# Shaping an antibody against a Paracoccus single-stranded DNA-binding protein

The target, single-stranded DNA-binding protein from Paracoccus: MQNIVILAGTIRQAPETRTTRTGTDVTRFKLVTSRPRYSEGRVVRDEKGYRVEDAEWHRIVAFNGLGRTIQQYCDTGTKVLVRGRIHYTKWQDAEGQDRYGCEIVAETVDFLSRAPQSETDDEDEGRFIDEDDIPT

The starting binder, an antibody Fv: VH: QVQLVQSGAEVAKPGTSVKLSCKASGYDLYYYFTQWVKQRPGQGLEWIGTISLEYDYTGYAQKFQGKATLTADKSSKTVYMHLSSLASEDSAVYYCARGYSGDYGDMYYWGQGTSVTVSS VL: DIVMTQSHLSMSTSLGDPVSITCKASQDVFNFLAWYQQKPGQSPRRLIYSASNRAIGVPDRFTGSGAGTDFTFTISSVQAEDLAVYYCQQELPRPFTFGGGTKLEIK

The two are predicted to dock like this:
């Protein structure tokens, strides 16, 4: 049966690697994906004209060689494509209550190149977009 | 139009400090990493570090840990680099730079550079 | 840190001739490699990004190629205004590191 997750996003904090008692390297980081917010079929904008974004924070874990590669190349702001699987966890807090979490176990990571330049030198490449866009 | 305008030349005595500025215009500083680069006379380029307001992040090459400190003021659209405990090896031209897009710390737009001379 | 090595500190060439400048990374940088031109007294100018893409406004005579650890920057027909120092720089990971530069001299 299939358990596949594919996420393209930005690393918010540098990955951290710890080694277990059995010698497994475990690398963890958070990956942020975002989408433009839509209302009545149009992109929502703030008072400065910028698109409003809805962000999702994903906990990613990687093991051994893949984890070491992530630790070596990734830092705050690095853009990656992660393919992996969902792994659910359960634990008890200090008050004995069951808590549930979700991690993405990474199986591959690709470092994303930026798009080729296609406009004049005078073009503003900021996150601000003056055009209204139709949702896709 | 994107521009990075840096502060004027500095002459300083050893053991003192200097604060360099890089004023951004034509874009929102919040969304972009600003890189800093050192170039000693007749020498190559060295990356010093980077700052992002969006990510609340500063990062430095190990050589510049404790030497350089990056800060920013969003309201004045200015990034600052403080150099401490100046020595002769700190005499250089210092550049600020920004990427073409906000995604990576590439260095497409460059300031004009600020010359720092440390003389005893 | 990834060490970027440009094996030639300087190169002499004649107007109209091709020239190639090489850059070697100490570790895989995939295609995350940029080339900069710095003319005397000026700020660096990025000519090539992502190993092979020309920046906006860069003449067609400038090209980049390579991936992984071995990269080449080529000027197909050298012009007088190409007198400069050329630097490679890896764009992944931090700390970003530059090659030592290759000075192009016109005979």
């Amino acid at each position: 049966m299939q358990n596949i997750v594919i996420l393209a996003g930005t690393i918010r904090q540098a990955p951290e690697t710890r080694t277990t008692r059995t010698g497994t390297d475990v690398t963890r980081f958070k990956l942020v994906t975002s989408r433009p917010r839509y209302s009545e079929g149009r992109v929502v904008r703030d008072e400065k004209g910028y698109r409003v974004e809805d962000a999702e924070w994903h906990r990613i874990v990687a093991f051994n060689g893949l984890g070491r590669t992530i630790q070596q190349y990734c830092d705050t702001g690095t853009k990656v494509l992660v393919r992996g699987r969902i792994h659910y966890t359960k634990w008890q807090d200090a008050e004995g209550q069951d808590r549930y979490g979700c991690e993405i176990v990474a199986e591959t990571v690709d470092f994303l190149s930026r798009a080729p330049q296609s406009e004049t030198d005078d073009e503003d490449e900021g996150r601000f977009i003056d055009e209204d866009d139709i949702p896709t | 139009q994107v521009q990075l305008v840096q502060s004027g030349a500095e002459v300083a005595k050893p053991g003192t400090s200097v604060k360099l500025s890089c004023k951004a215009s034509g874009y929102d500083l919040y969304y972009y990493f600003t890189q800093w680069v050192k170039q000693r006379p007749g020498q190559g380029l060295e990356w010093i570090g980077t700052i992002s307001l969006e990510y609340d992040y500063t990062g430095y090459a190990q050589k510049f840990q404790g030497k350089a400190t990056l800060t920013a003021d969003k309201s004045s659209k200015t990034v600052y680099m403080h150099l401490s405990s100046l020595a002769s090896e700190d005499s250089a031209v210092y550049y600020c730079a920004r990427g073409y897009s906000g995604d990576y710390g590439d260095m497409y737009y460059w300031g004009q550079g600020t010359s720092v001379t440390v003389s005893s | 840190d990834i060490v970027m090595t440009q094996s030639h500190l300087s190169m002499s060439t004649s107007l109209g001739d091709p020239v190639s400048i090489t850059c070697k990374a100490s570790q895989d940088v995939f295609n995350f490699l940029a080339w900069y031109q710095q003319k005397p007294g000026q700020s660096p100018r990025r000519l090539i990004y992502s190993a092979s893409n020309r920046a906006i406004g860069v003449p067609d005579r400038f090209t980049g190629s390579g991936a992984g650890t071995d990269f080449t920057f080529t000027i197909s027909s050298v012009q007088a205004e190409d007198l400069a120092v050329y630097y490679c720089q890896q764009e992944l990971p931090r700390p970003f590191t530059f090659g030592g530069g290759t000075k192009l001299e016109i005979k």

The site spans the target's Thr10 to Arg12, Tyr50, Gln72 to Lys79, and a strand at Phe111 that leads past Arg114 into an acidic tail. Binder residues carry H: or L: for the heavy or light chain, while target residues have no prefix. Numbering is sequential along each chain.

Everything said here about structures and binding comes from computational prediction, not measurement. Each design is built on the best design so far and compared with it, and only changes that improve on it are carried forward.

## CDR-L2 and CDR-H2

Would L:Ser50Gly likely compromise the binder's hold on the target? Unlikely; the predicted hold stays about the same. The CDR-L2 serine only grazes Arg114, and glycine makes no lasting contact, so there seems little to lose. The serine stays.

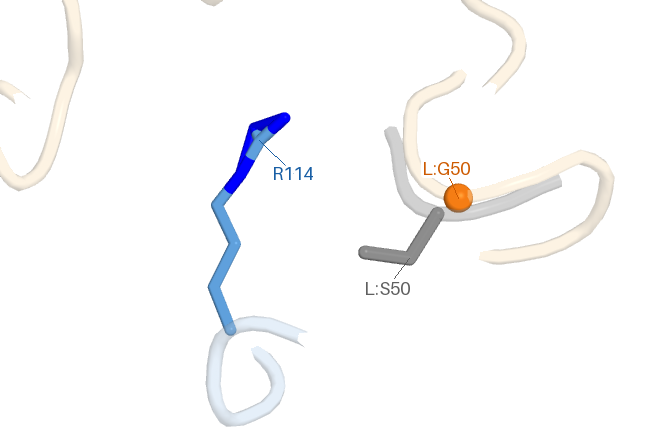
L:Ser50Gly beside Arg114, with the old side chain gray, the new one orange and the target blue. In every panel, a dashed line is a polar contact in that particular model; a bond that most other predictions lack is treated as absent in the text.

Is the H:Tyr55Trp design going to bind the target worse? Yes, it is predicted to bind worse. This CDR-H2 tyrosine lies against Thr10, Arg12, Thr76 and Gly77. Tryptophan keeps all but Gly77, while L:Tyr49 loses Pro116. The larger ring may fit this patch awkwardly.

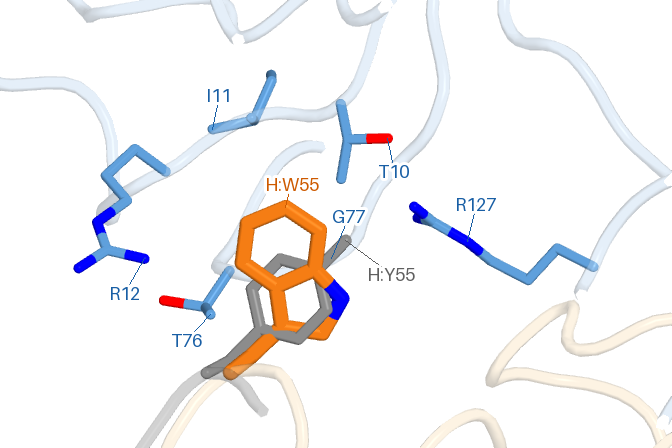
H:Tyr55Trp among Thr10, Arg12, Thr76 and Gly77.

What does H:Tyr57Phe do to the binder's affinity? It sharply lowers the predicted affinity. The tyrosine, also in CDR-H2, hydrogen-bonds to Asp75 and rests on Thr76; with phenylalanine, no reliable binding arrangement emerges. Only the hydroxyl is removed, which suggests that its bond to the aspartate is an important anchor.

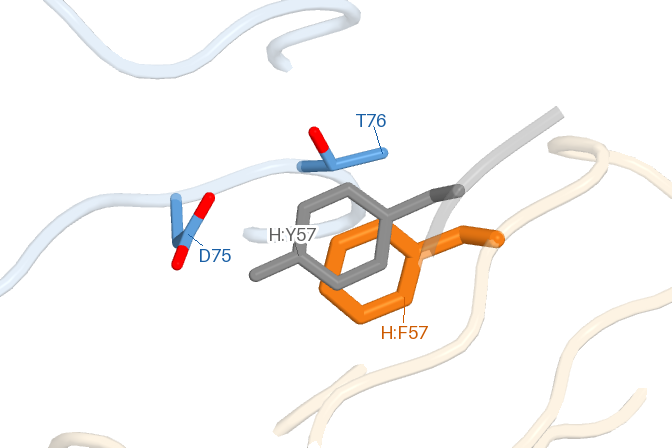
H:Tyr57Phe beside Asp75 and Thr76.

## CDR-H3, CDR-H1 and their surroundings

What is the net effect on binding of H:Tyr104Phe? A large predicted loss. The CDR-H3 tyrosine sits against Thr78, whereas the phenylalanine design cannot be placed on the target with confidence. The tyrosine shows no hydrogen bond to the target at this stage, so the contacts leave the loss unexplained.

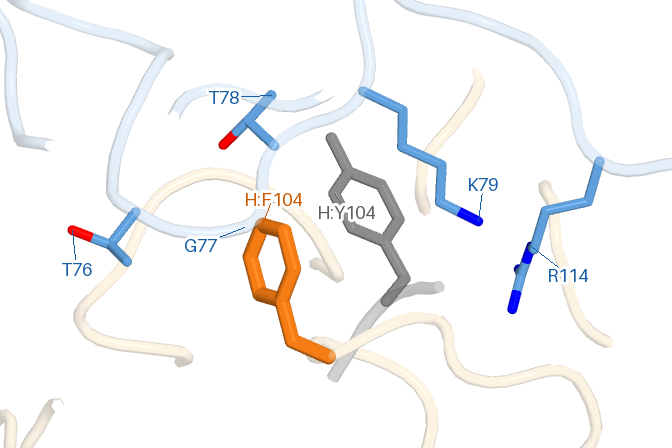
H:Tyr104Phe with Thr76 to Lys79 and Arg114.

Is complex formation favored or disfavored by H:Tyr104Pro, H:Asp106Leu and H:Tyr108Lys together? Strongly disfavored, in the prediction. The original CDR-H3 residues respectively touch Thr78, form a salt bridge with Arg114 and brush Gln117. The new design yields no convincing complex. Leucine cannot pair with arginine's charge, a plausible cost, but the effects of these changes cannot be separated.

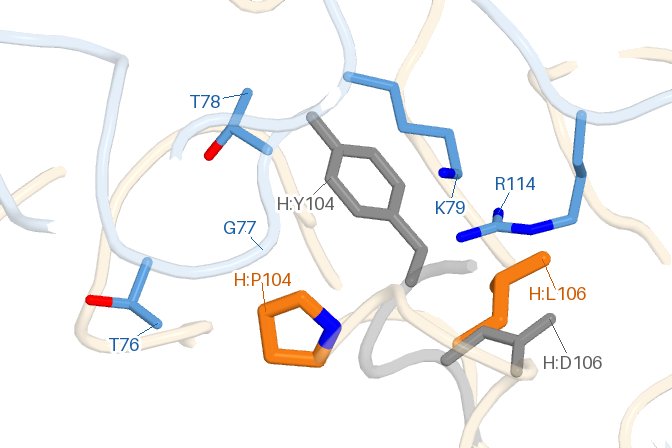
H:Tyr104Pro and H:Asp106Leu overlaid on the earlier pose, near Thr78 and Arg114.

Would the binder bind better or worse after H:Tyr27Asn, H:Tyr32Trp and L:Asn53His? Much worse, as modelled. In CDR-H1, H:Tyr27 has no regular target contact and H:Tyr32 hydrogen-bonds to the Gly126 backbone; in CDR-L2, L:Asn53 skims Pro116. Afterwards the binder's placement is too uncertain to show new contacts, and no single change can be blamed.

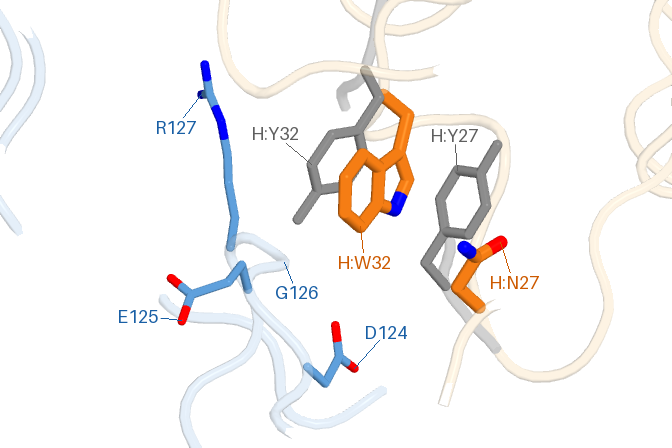
H:Tyr32Trp and H:Tyr27Asn overlaid on the earlier pose, with Asp124 to Arg127.

Would H:Arg98Asn likely compromise the binder's hold? Yes, the computed hold is far weaker. At the base of CDR-H3, arginine only just reaches Glu125. Asparagine has no persistent contact, and the binder sits differently on the target. So faint a contact hardly explains the loss; the arginine may help support the loop's shape.

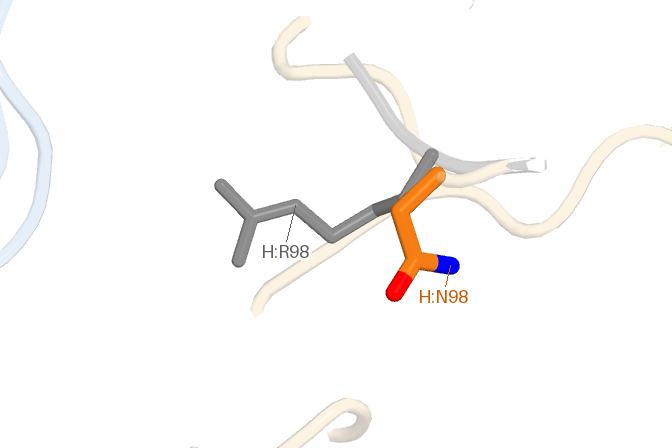
H:Arg98Asn, with the old binder overlaid on the new pose.

Is the design with H:Tyr31Arg, H:Tyr109His and L:Asp28Asn going to bind worse? No, it is predicted to bind better, and it becomes the best design so far. In CDR-H1, the arginine only grazes Tyr50, which tyrosine lay against. The CDR-H3 histidine gives up a faint touch on Glu123, and the CDR-L1 asparagine keeps its backbone hydrogen bond to Tyr73.

The binder also shifts. H:Tyr100 meets Arg114 and H:Asp103 bonds to Gly77, backbone to backbone, while Arg114 loses its packing with H:Asp106 and its salt bridge with L:Glu91. The gain may come from this resettling, and all three changes are carried forward together.

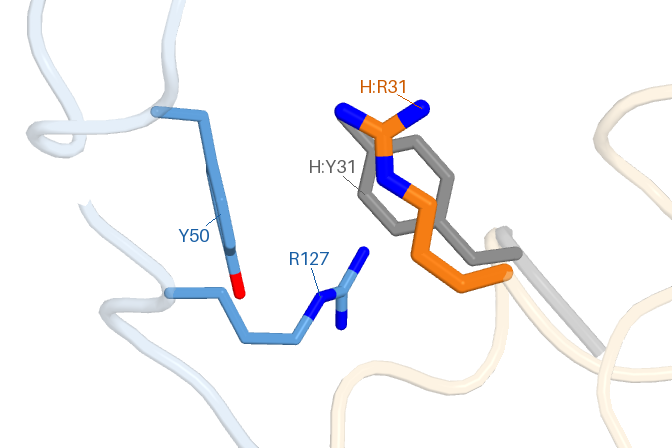
H:Tyr31Arg with Tyr50 and Arg127.

## The light chain at Tyr73 and Phe111

What does L:Phe32Tyr do to affinity? It is expected to lower it greatly. This CDR-L1 phenylalanine lies across Phe111, Leu112 and Ser113. Tyrosine keeps only Phe111, adding a hydrogen bond to its backbone. CDR-H3 contacts change too: H:Tyr104 loses Leu112, and H:Asp103 trades its Gly77 bond for a salt bridge with Arg114. The new bonds apparently fail to repay what is lost.

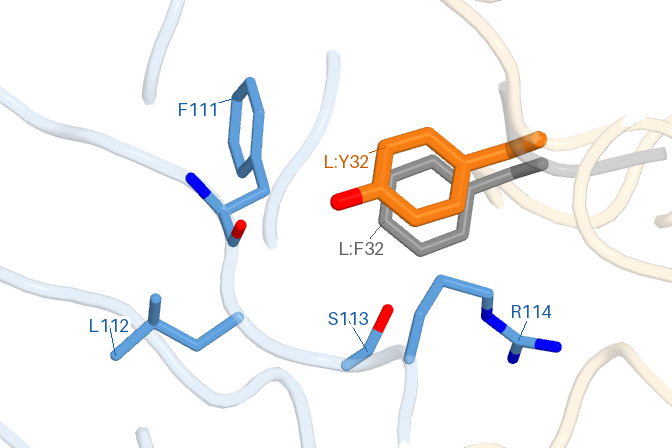
L:Phe32Tyr beside Phe111 to Arg114.

What is the net effect of H:Tyr27Asp, H:Arg31Met and L:Pro93Val? A large loss in predicted binding. The original CDR-H1 residues lightly touch Glu125 and Tyr50, respectively, and the CDR-L3 proline rests on Tyr73. No dependable complex emerges afterwards. Repulsion between aspartate and Glu125, or a loop loosened by losing proline, could contribute.

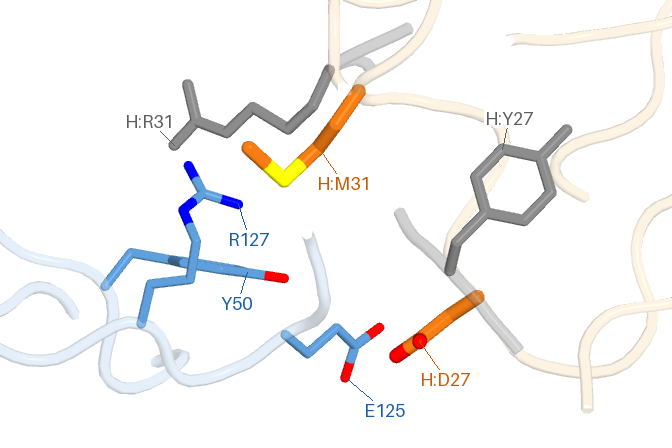
H:Arg31Met and H:Tyr27Asp overlaid on the earlier pose, with Tyr50, Glu125 and Arg127.

Is complex formation favored or disfavored by L:Phe32Thr? It is predicted to be heavily disfavored. Threonine sustains none of the ring's contacts with Phe111, Leu112 and Ser113. The binder shifts, gaining a salt bridge from H:Glu54 to Arg12 but losing hydrogen bonds to the Gly77 and Gln117 backbones. Together with the tyrosine result, this suggests that the position needs a large, nonpolar side chain.

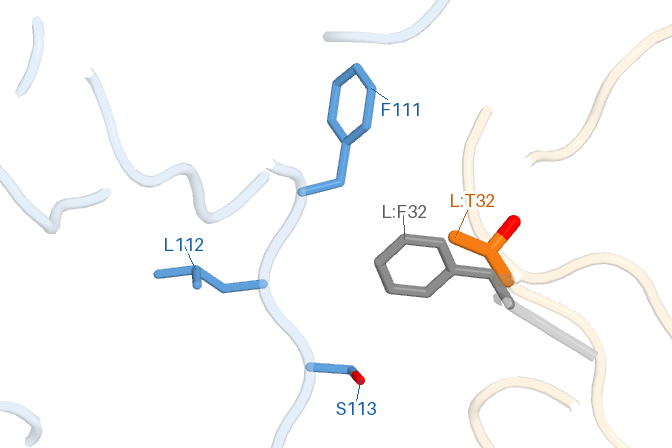
L:Phe32Thr beside Phe111, Leu112 and Ser113.

Would binding be better or worse after H:Arg31Leu, L:Leu92Phe and L:Pro93Leu? Far worse, by prediction. Beforehand, the arginine brushes Tyr50, while in CDR-L3 the leucine meets Phe111 and the proline meets Tyr73. The new design has no trustworthy placement. Bulkier side chains may crowd the Tyr73 and Phe111 rings, though no change is tested alone.

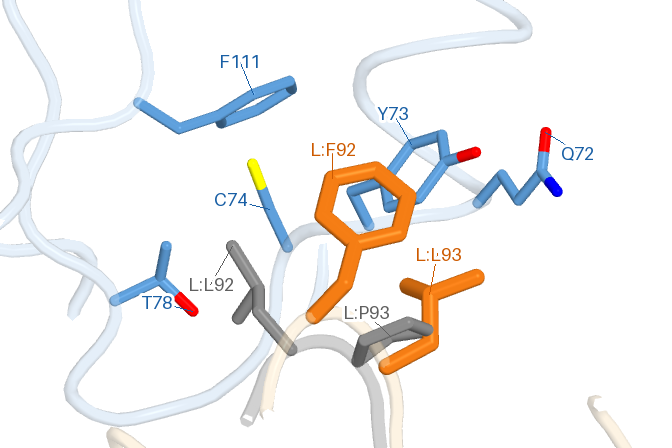
L:Leu92Phe and L:Pro93Leu overlaid on the earlier pose, near Tyr73 and Phe111.

## Around Asp75 to Lys79 and the tail

Would H:Tyr55Pro likely compromise the binder's hold? Unlikely; the modelled hold is much the same, so tyrosine is retained. Proline keeps Arg12 and Thr76 but not Thr10 or Gly77. H:Glu54 gains a salt bridge to Arg12, while CDR-H3 loses contacts with Gly77 and Leu112. Since proline and tryptophan both give up Gly77, bulk seems a likelier reason for tryptophan's setback than that missing contact.

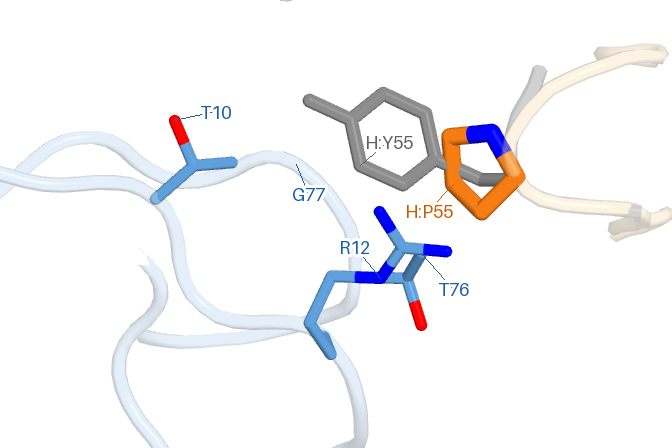
H:Tyr55Pro among Thr10, Arg12, Thr76 and Gly77.

Is the design with H:Tyr57Lys, L:Tyr49His and L:Arg94Gln going to bind worse? Yes, it is expected to bind much worse. H:Tyr57 hydrogen-bonds to Asp75. L:Arg94, in CDR-L3, forms a salt bridge with the same aspartate and bonds to the Thr76 backbone. The framework residue L:Tyr49 lies against Arg114 and bonds to the Gln117 backbone. With all three replaced, no clear binding mode remains, and their separate costs are unknown.

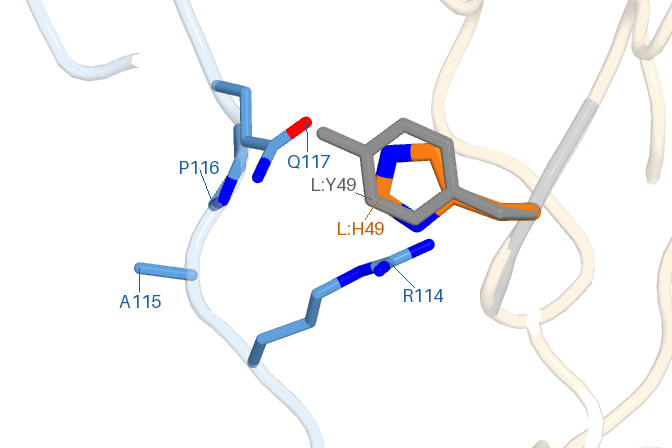
L:Tyr49His overlaid on the earlier pose, with Arg114 to Gln117.

What does H:Tyr104Pro alone do to affinity? It raises the predicted affinity, and this becomes the best design so far. Tyrosine here touches Leu112 and Ser113 and bonds to the Leu112 backbone; proline settles against Gly77 instead. H:Asp103 gains a salt bridge with Lys79, H:Tyr57 closes on Asp75, and H:Arg31 on Tyr50. In exchange, H:Tyr100 leaves Arg114, H:Asp103 loses its Gly77 bond, and L:Arg94 its Asp75 salt bridge.

Proline restricts the backbone and may set a useful CDR-H3 shape, which phenylalanine would not do. The earlier loss with this proline may therefore reflect its companion changes or the different background.

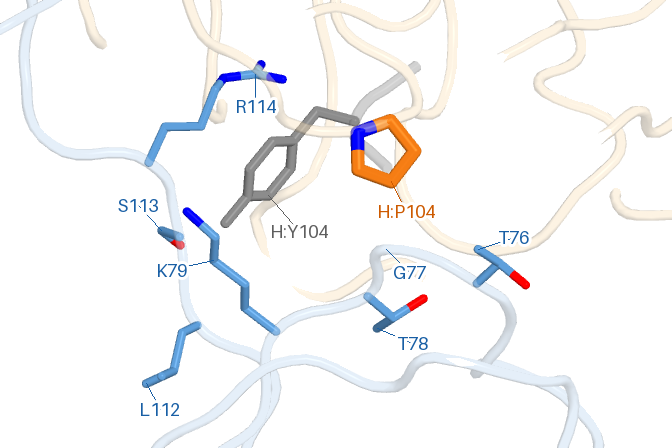
H:Tyr104Pro with Thr76 to Lys79 and Leu112 to Arg114.

What is the net effect of H:Arg31Tyr, H:Pro104Tyr and H:His109Tyr, which restore the starting heavy chain? A large computed loss in binding. H:Tyr31 keeps Tyr50 and adds Arg127, but H:Tyr104 finds no stable contact where proline met Gly77. H:Tyr109 bonds to Asp122, whereas histidine bonded to Glu123. That glutamate also loses H:Arg98 and H:Tyr100, and the Lys79 salt bridge breaks, although the one to Asp75 returns. The replaced residues appear, as a group, to support the grip on Lys79 and the tail.

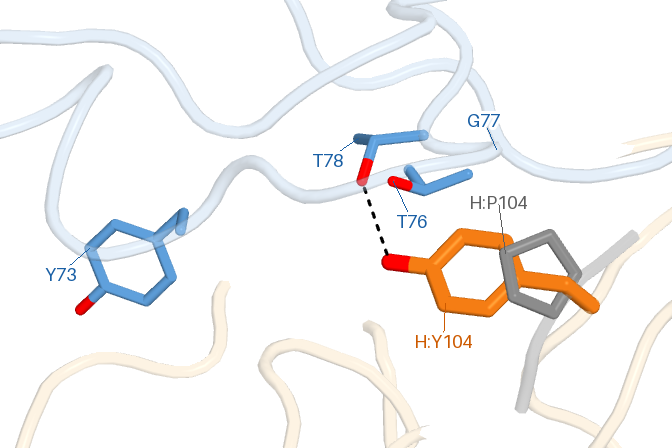
H:Pro104Tyr with Tyr73 and Thr76 to Thr78.

Is complex formation favored or disfavored by H:Gly26Lys, H:Tyr55Asn and L:Phe30Ile? Strongly disfavored, as modelled. Neither glycine nor lysine engages the target steadily from CDR-H1. Asparagine hydrogen-bonds to Arg12 and keeps Thr76 but loses Thr10 and Gly77. In CDR-L1, isoleucine keeps Phe111 but loses Tyr73. Heavy-chain contacts also slide from Glu123 toward Asp121 and Asp122. Reduced aromatic packing at Tyr73 could matter, but no one change is isolated.

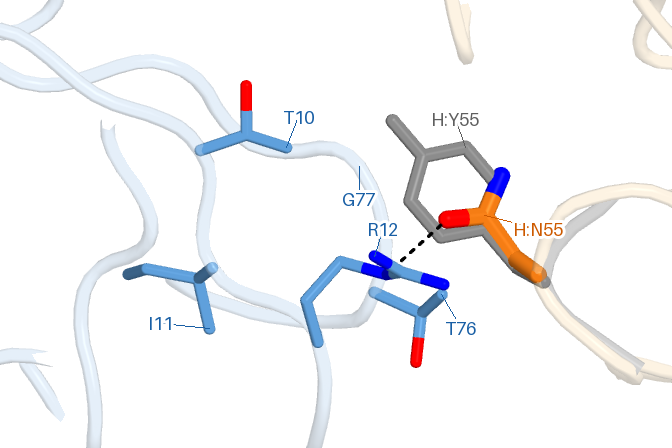
H:Tyr55Asn among Thr10, Arg12, Thr76 and Gly77.

## The whole interface

The best design overall carries H:Tyr31Arg, H:Tyr104Pro, H:Tyr109His and L:Asp28Asn, and is predicted to bind far better than the start.

Its sequence: VH: QVQLVQSGAEVAKPGTSVKLSCKASGYDLYRYFTQWVKQRPGQGLEWIGTISLEYDYTGYAQKFQGKATLTADKSSKTVYMHLSSLASEDSAVYYCARGYSGDPGDMYHWGQGTSVTVSS VL: DIVMTQSHLSMSTSLGDPVSITCKASQNVFNFLAWYQQKPGQSPRRLIYSASNRAIGVPDRFTGSGAGTDFTFTISSVQAEDLAVYYCQQELPRPFTFGGGTKLEIK

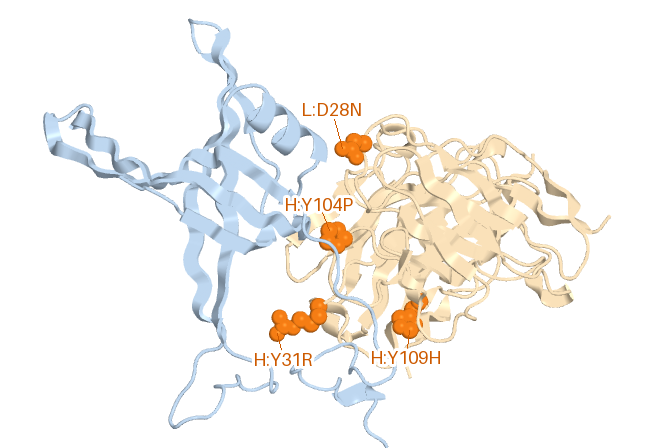
The final complex, with the target pale blue, the binder pale orange and side chains that differ from the start as orange spheres.

The predictions favor a nonpolar light-chain surface over Tyr73 and Phe111, made of L:Phe30, L:Phe32, L:Leu92 and L:Pro93. The evidence is clearest for L:Phe32, where both an added hydroxyl and a small polar replacement are costly. At Asp75 they favor a hydrogen-bond donor, the hydroxyl of H:Tyr57, with L:Arg94 alongside.

In CDR-H3 they favor compact, rigid H:Pro104 against Gly77, amid complementary charges. H:Asp103 pairs with Lys79, H:Asp106 joins L:Glu91 at Arg114, and H:Arg98 pairs with Glu123, which also hydrogen-bonds to H:His109. Most of these pairings are seen in the modelled structure without being tested singly.

There is some predicted latitude at L:Ser50, which tolerates glycine, and at H:Tyr55, which tolerates proline but fares worse as tryptophan. The predictions argue against phenylalanine at heavy positions 57 and 104, asparagine in place of H:Arg98 and, less directly, extra bulk in CDR-L3.